Substitutions in a three-helix minibinder against a DUF302 domain protein

The target is a DUF302 domain-containing protein from Rhodobacterales, and the sequence shown may be one domain of it.

Target sequence: MGASAALAQETAVAYAFDGTFEDAAFAVETAITNRGLVIDYISHVGEMLNRTGADVGSDIVLFDEADIYVFCSAVLSRRAMEADPLNIAFCPYGIFVAERDGQVTIGYRTYPDGPMDEVEALLDDIAREAAGS

Starting binder, 88 residues: SAEERHERQVKALKKFIRDLSREYRRRYLEALASAEASEEAIEELAATLRILAFIYQYVSKYGKRLSDRAKYAILVILEAFKRAFEAQ

Computed backbone of the complex, before any changes:
Amino acid sequence: MGASAALAQETAVAYAFDGTFEDAAFAVETAITNRGLVIDYISHVGEMLNRTGADVGSDIVLFDEADIYVFCSAVLSRRAMEADPLNIAFCPYGIFVAERDGQVTIGYRTYPDGPMDEVEALLDDIAREAAGS
Amino acid sequence: SAEERHERQVKALKKFIRDLSREYRRRYLEALASAEASEEAIEELAATLRILAFIYQYVSKYGKRLSDRAKYAILVILEAFKRAFEAQ
């Protein structure tokens, strides 16, 4: 185990990050783009949840901050959809960075076993590199 | 206070690195997409990005203990990369 321990559940894998949210965000951005991958957009899910809490009658703060870095891989996406075109349902790919109660994590969603295994491996490589594992 | 000034300086260095890295990264990704970019130009951009990421990691890990001399040395290096970026 490197600098971070993995937190795994049925739907996601997350690694603890020792540092600030901004440090983790930069690490994720770097890990994605150093592989020649293009970040299509950044989903500011934490800001959206915090901004809309009153509208839905909630005073629960879920995240101090949370962003999802969204990207594709032309090769992996084509391979997955050639195996089964309905794998379009699993696009695009994302790495999340979340701060909750002062703890920063970097993670990604899991996929059913099969053609998405290589995408999941790529996401894990990115997340582990960013977390310093 | 001196501690507050130090923290602002470290934060400013990290912002400088992030902003500069994003500029270089845009150029790197454009070069990867171009049929006309040389392999040498692509590798120089990749190497620069690795160096900037390393400096960011160093400042993030050791920022509380950076001397004024270390902060200045880092700034000089960052300014050199910025001038190199602008010269192209």

The site on the target centers on a helix that presents Phe26 among the acidic residues Glu22, Asp23 and Glu29, followed by the polar Thr30, Thr33 and Asn34. Loops add Phe17 and Asp18 on one side and Gly36, Leu37 and Val38 on the other, while Glu129, Ala130 and Gly132 lie near the target's C-terminal end.

The starting binder meets this site with helices 1 and 2. On helix 1, binder Lys14, Arg18, Arg22 and Arg25 pair with target acids, Ser21 and Arg18 rest on Phe26, and Leu29 sits against Gly36. On helix 2, binder Tyr56 and Ser60 hydrogen-bond to Asp23, and Tyr56 also covers Phe26.

Structures and binding outcomes here are all computed, not measured, and any of them may be mistaken. Each step below is compared with the working design, meaning the best design so far.

1. What does R22F do, in the middle of binder helix 1?
Prediction: the variant is a poorer predicted binder, so Arg22 stays. In the working design, binder Arg22 forms a salt bridge with target Glu29. The placement of Phe22 is too uncertain to read any contact from it. A likely reason for the loss is that phenylalanine has no charge to offer Glu29.

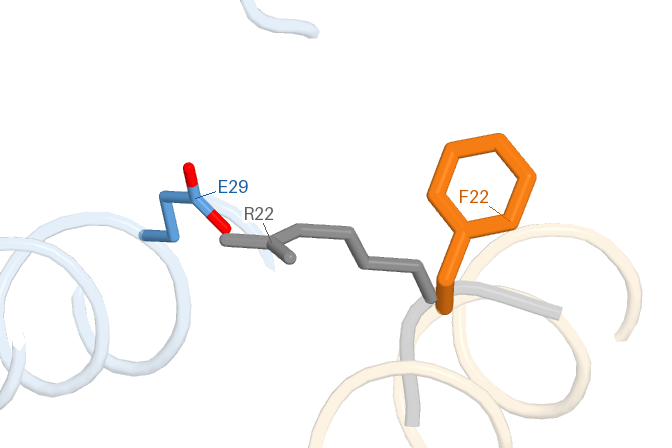
Close-up of R22F, with the old side chain in gray, the new one in orange and target Glu29 in blue. The close-ups each come from a single predicted structure, whose polar contacts are dashed; the text goes by what most predictions agree on, which may be fewer bonds.

2. What does R25Q do, one helical turn further along helix 1?
Prediction: this substitution is predicted to boost binding, and Gln25 joins the working design. Arg25 has a salt bridge with target Glu29, hydrogen bonds to Thr30 and Thr33, and packing against Glu29 and Thr33. Gln25 keeps only the hydrogen bond and packing at Thr33. Fewer contacts do not explain a gain; perhaps a neutral polar side chain simply suits the threonines better.

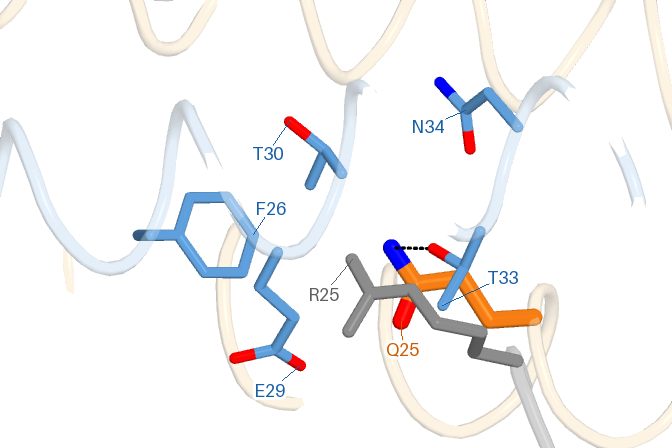
Close-up of R25Q, with target residues Phe26, Glu29, Thr30, Thr33 and Asn34.

3. What does K61E do, on binder helix 2?
Prediction: K61E is predicted to bind worse, and Lys61 is kept. Neither Lys61 nor Glu61 holds a steady contact with the target, and binder Leu32 even gains packing on target Gly36. The contacts therefore leave the loss unexplained. One possibility is that reversing the charge is unfavorable beside a site this rich in acids.

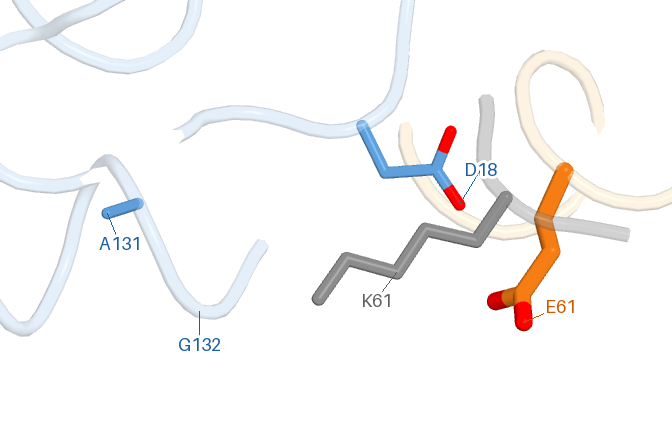
Close-up of K61E, with target residues Asp18, Ala131 and Gly132.

4. What do R22N and Y28F do together, both on helix 1?
Prediction: the pair is a far poorer predicted binder, and neither substitution is carried forward. Before the change, binder Arg22 has its salt bridge with target Glu29, and binder Tyr28 lies against target Asn34. Afterwards, neither new side chain is placed with enough certainty to describe. Asparagine, like the phenylalanine of step 1, cannot replace the charge of Arg22, but this step alone cannot divide the blame.

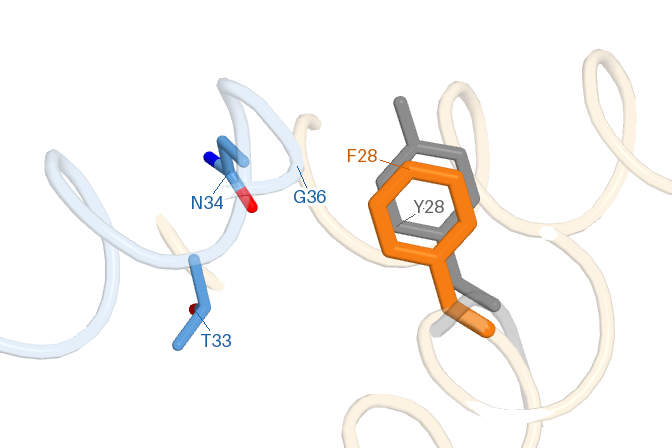
Close-up of Y28F from the paired variant, with target residues Thr33, Asn34 and Gly36.

5. What does Y28F do by itself?
Prediction: the single substitution is predicted to bind better, and Phe28 enters the working design. Binder Tyr28 packs on target Asn34, and Phe28 does the same, so the aromatic contact survives the loss of the hydroxyl. That hydroxyl makes no listed contact, and being rid of a polar group with no partner may help. The result also suggests that R22N is the costly half of step 4.

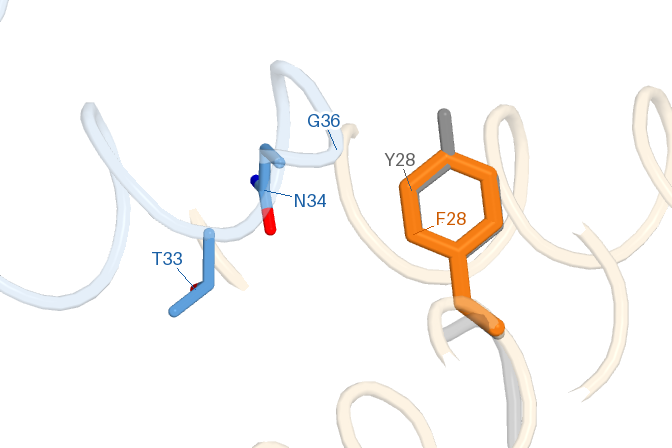
Close-up of Y28F as a single substitution, with target residues Thr33, Asn34 and Gly36.

6. What does I17R do, near the start of the contact face of helix 1?
Prediction: I17R is predicted to diminish binding strongly, and Ile17 remains. Binder Ile17 makes only a marginal contact with target Phe26, and the model gives Arg17 no dependable position. The small contact lost seems too little to account for so large a drop. The likelier cause is the bulk and charge of arginine at a place that held a compact nonpolar side chain.

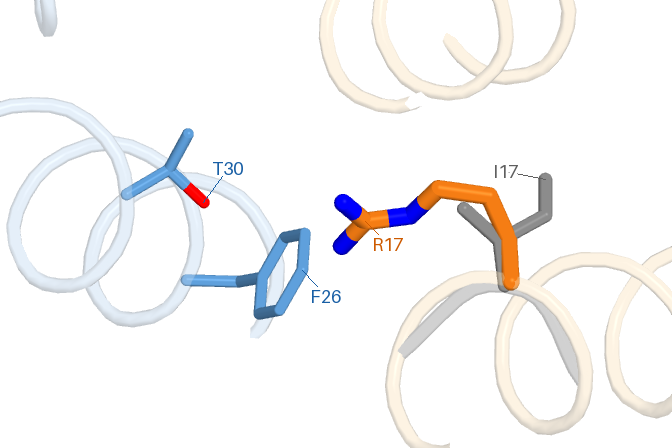
Close-up of I17R, the variant laid onto the earlier design's pose, with target residues Phe26 and Thr30.

7. What do L32H, on helix 1, and L49M, on helix 2, do together?
Prediction: the double variant is a poorer predicted binder, and both leucines stay. His32 still packs on target Gly36, as Leu32 does. Met49 keeps the contact of Leu49 with target Asn34 and adds Thr33, while binder Gln25 gains packing on Glu29. Nothing in these contacts explains the loss, and the two substitutions cannot be separated. The greater polarity of histidine is one possible cost.

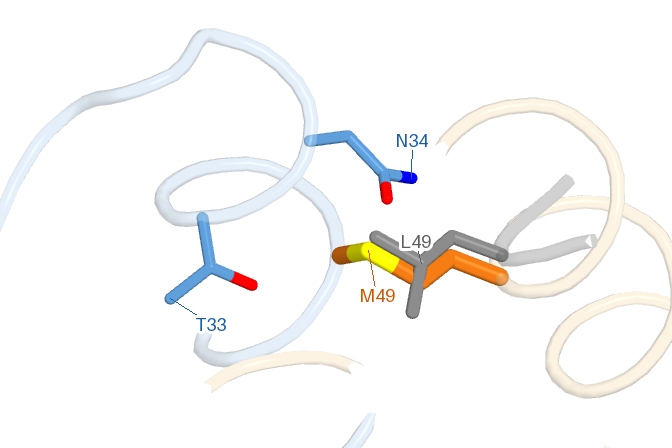
Close-up of L49M, with target residues Thr33 and Asn34.

8. What does Y56M do, on helix 2?
Prediction: binding is predicted to be far worse, and Tyr56 is retained. Binder Tyr56 hydrogen-bonds to target Asp23 and packs on Asp23 and Phe26. Met56 touches Phe26, Glu29 and Thr30 instead, but the whole binder also settles in a different pose, so the contacts are not a like-for-like comparison. Losing both the aromatic ring and the hydroxyl plausibly weakens the hold on the original site.

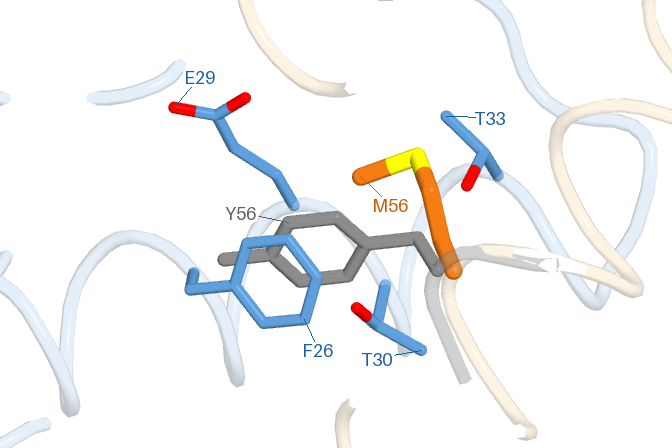
Close-up of Y56M, the old binder laid onto the new pose, with target residues Phe26, Glu29, Thr30 and Thr33.

9. What do Y56F and S60V do together, one turn apart on helix 2?
Prediction: the pair is a better predicted binder, and both substitutions are carried forward. Tyr56 and Ser60 each give up a hydrogen bond to target Asp23. Phe56 still packs on Asp23 and Phe26, and Val60 packs on Asp23 and also Phe17. Elsewhere, binder Lys14 packs on Asp23, Gln25 gains hydrogen bonds to Thr30 and Asn34, and Arg22 loses its packing on Glu29. Nonpolar contact with Phe17 may be part of the gain, though the two substitutions are not tested apart.

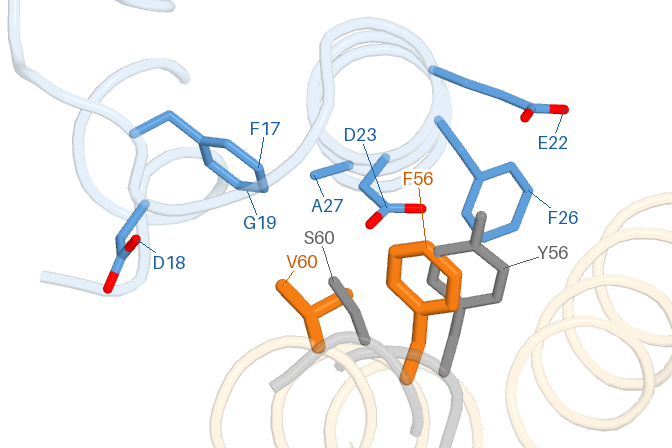
Close-up of Y56F and S60V, with target residues Phe17, Asp18, Gly19, Glu22, Asp23, Phe26 and Ala27.

10. What does F56M do, now that position 56 holds phenylalanine?
Prediction: F56M is predicted to bind worse, and Phe56 stays. Met56 keeps its packing on target Phe26 but loses Asp23. Nearby, binder Gln57 loses its hydrogen bond to the backbone of Ala130, and Val60 loses Phe17. As in step 8, methionine falls short here, which suggests that a flat aromatic ring suits the spot beside Phe26.

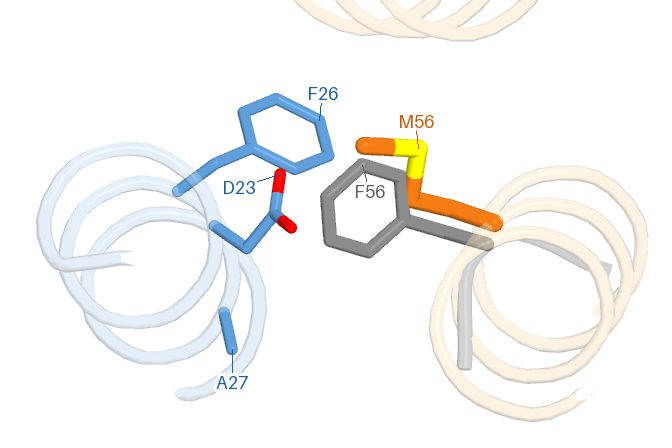
Close-up of F56M, with target residues Asp23, Phe26 and Ala27.

11. What does Q25L do, on helix 1?
Prediction: this variant is a far poorer predicted binder, and Gln25 is kept. Gln25 hydrogen-bonds to target Thr30 and Asn34 and packs on Thr33; Leu25 retains only the packing. Binder Phe28 also loses Asn34, and Leu29 loses Thr33 and Val38. The probable reason is that leucine cannot hydrogen-bond to this polar stretch of the target.

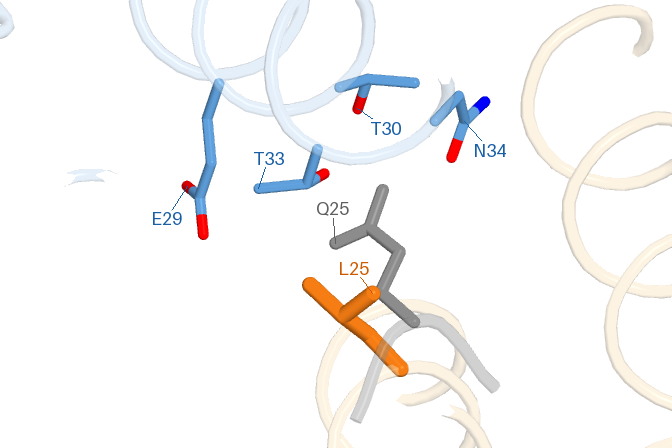
Close-up of Q25L, with target residues Glu29, Thr30, Thr33 and Asn34.

12. What does A84E do, on helix 3?
Prediction: binding is predicted to be about the same, and the working design keeps Ala84. Neither alanine nor glutamate has a steady contact with the target. That distance from the interface probably explains why even a new charge matters so little.

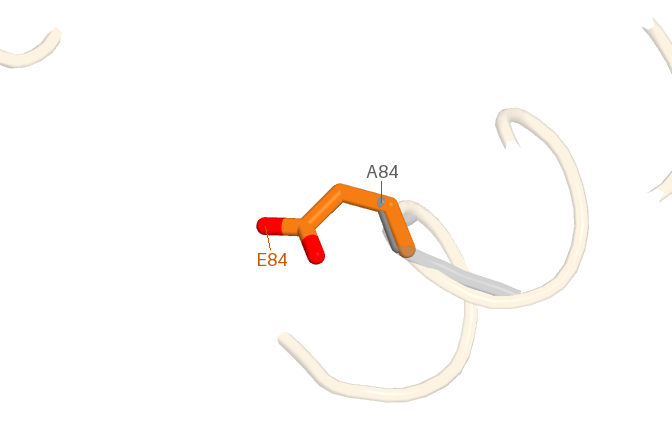
Close-up of A84E, with no target residue near enough to be drawn.

13. What do F56W and Q57N do together, side by side on helix 2?
Prediction: the pair is predicted to diminish binding, and neither is adopted. Trp56 packs on target Asp23 and Phe26 just as Phe56 does. Gln57, however, hydrogen-bonds to the backbone of Glu129 and Ala130, whereas Asn57 has no steady contact. The shorter asparagine may not reach, but the larger tryptophan could also contribute, and the step does not separate them.

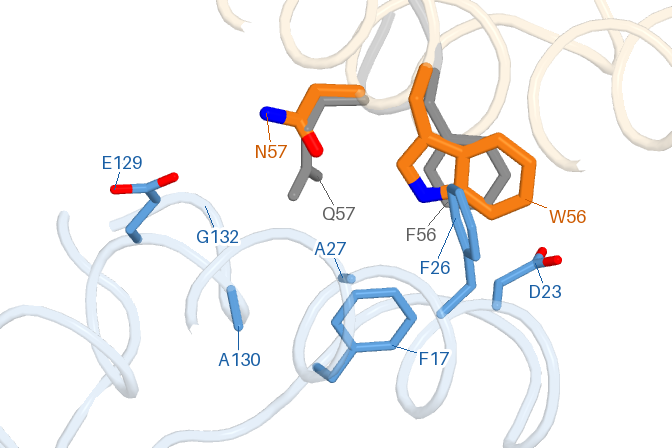
Close-up of F56W and Q57N, with target residues Phe17, Asp23, Phe26, Ala27, Glu129, Ala130 and Gly132.

14. What does V76R do, on helix 3?
Prediction: there is essentially no change in predicted binding, and Val76 stays. Valine and arginine alike lack a steady contact with the target at this position. The added positive charge is probably too remote from the target's acids to help.

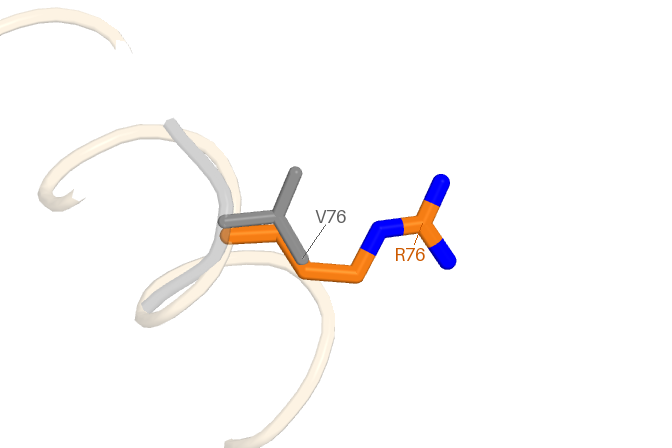
Close-up of V76R, with no target residue near enough to be drawn.

15. What does V60K do, on helix 2?
Prediction: V60K is a far poorer predicted binder, and Val60 remains. Lys60 still packs on target Phe17 and gains a hydrogen bond to the backbone of Asp18, but it loses the packing on Asp23. Binder Gln57 loses its hydrogen bonds to the backbone of Glu129 and Ala130, while Arg18 gains packing on Glu22. A long charged side chain seems a poor substitute for compact valine here, despite the acids nearby.

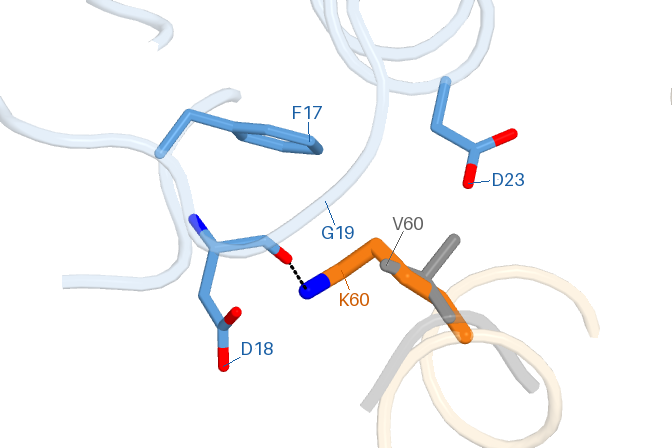
Close-up of V60K, with target residues Phe17, Asp18, Gly19 and Asp23.

16. What do Q9E, on helix 1, and A47S, on helix 2, do together?
Prediction: the double variant is predicted to bind about as well as the working design, which stays unchanged. None of the four side chains, old or new, has a steady contact with the target. Their distance from the interface probably accounts for the flat result.

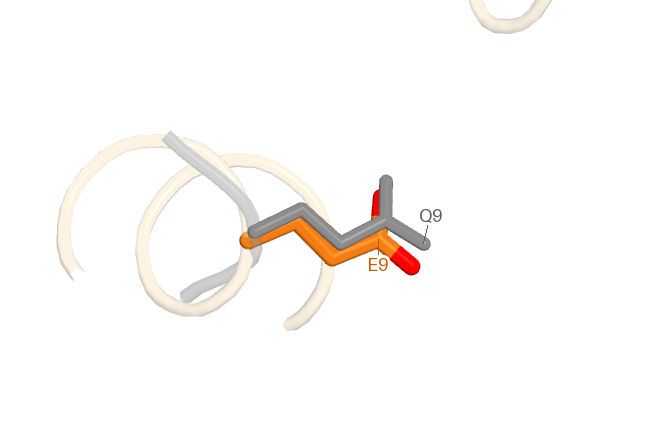
Close-up of Q9E, with no target residue near enough to be drawn.

The overall best is the working design from step 9, which carries R25Q, Y28F, Y56F and S60V and is predicted to bind far better than the starting binder.

Final binder: SAEERHERQVKALKKFIRDLSREYQRRFLEALASAEASEEAIEELAATLRILAFIFQYVVKYGKRLSDRAKYAILVILEAFKRAFEAQ

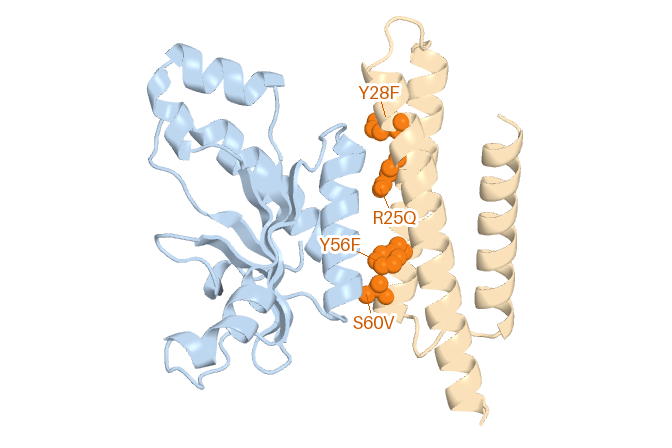
The whole final complex, with the target in pale blue, the binder in pale orange and the side chains that differ from the start as orange spheres.

What does this target want from a binder? The predictions favor two helices that surround Phe26 with aromatic and nonpolar side chains and meet the acids around it with positive charge. Arg22 should stay: phenylalanine loses there, and asparagine appears to as well. Position 25 favors a neutral polar side chain, with glutamine ahead of arginine and leucine far behind. Position 28 favors phenylalanine over tyrosine.

On helix 2, position 56 wants an aromatic ring, since methionine loses in both designs that tried it; whether tryptophan could serve is unresolved. Position 60 favors small, nonpolar valine over lysine, though its advantage over serine was seen only alongside Y56F. Gln57 looks worth keeping for its reach to the target's backbone, again without a test of its own.

The predictions advise against arginine at position 17 and glutamate at position 61. Leu32 and Leu49 are best left alone until their substitutions are tried singly. Lys14, Arg18, Ser21 and Leu29 also touch the target but were never varied, so their importance is inferred from contacts alone. Changes far from the interface, as at positions 76 and 84, are expected to do little.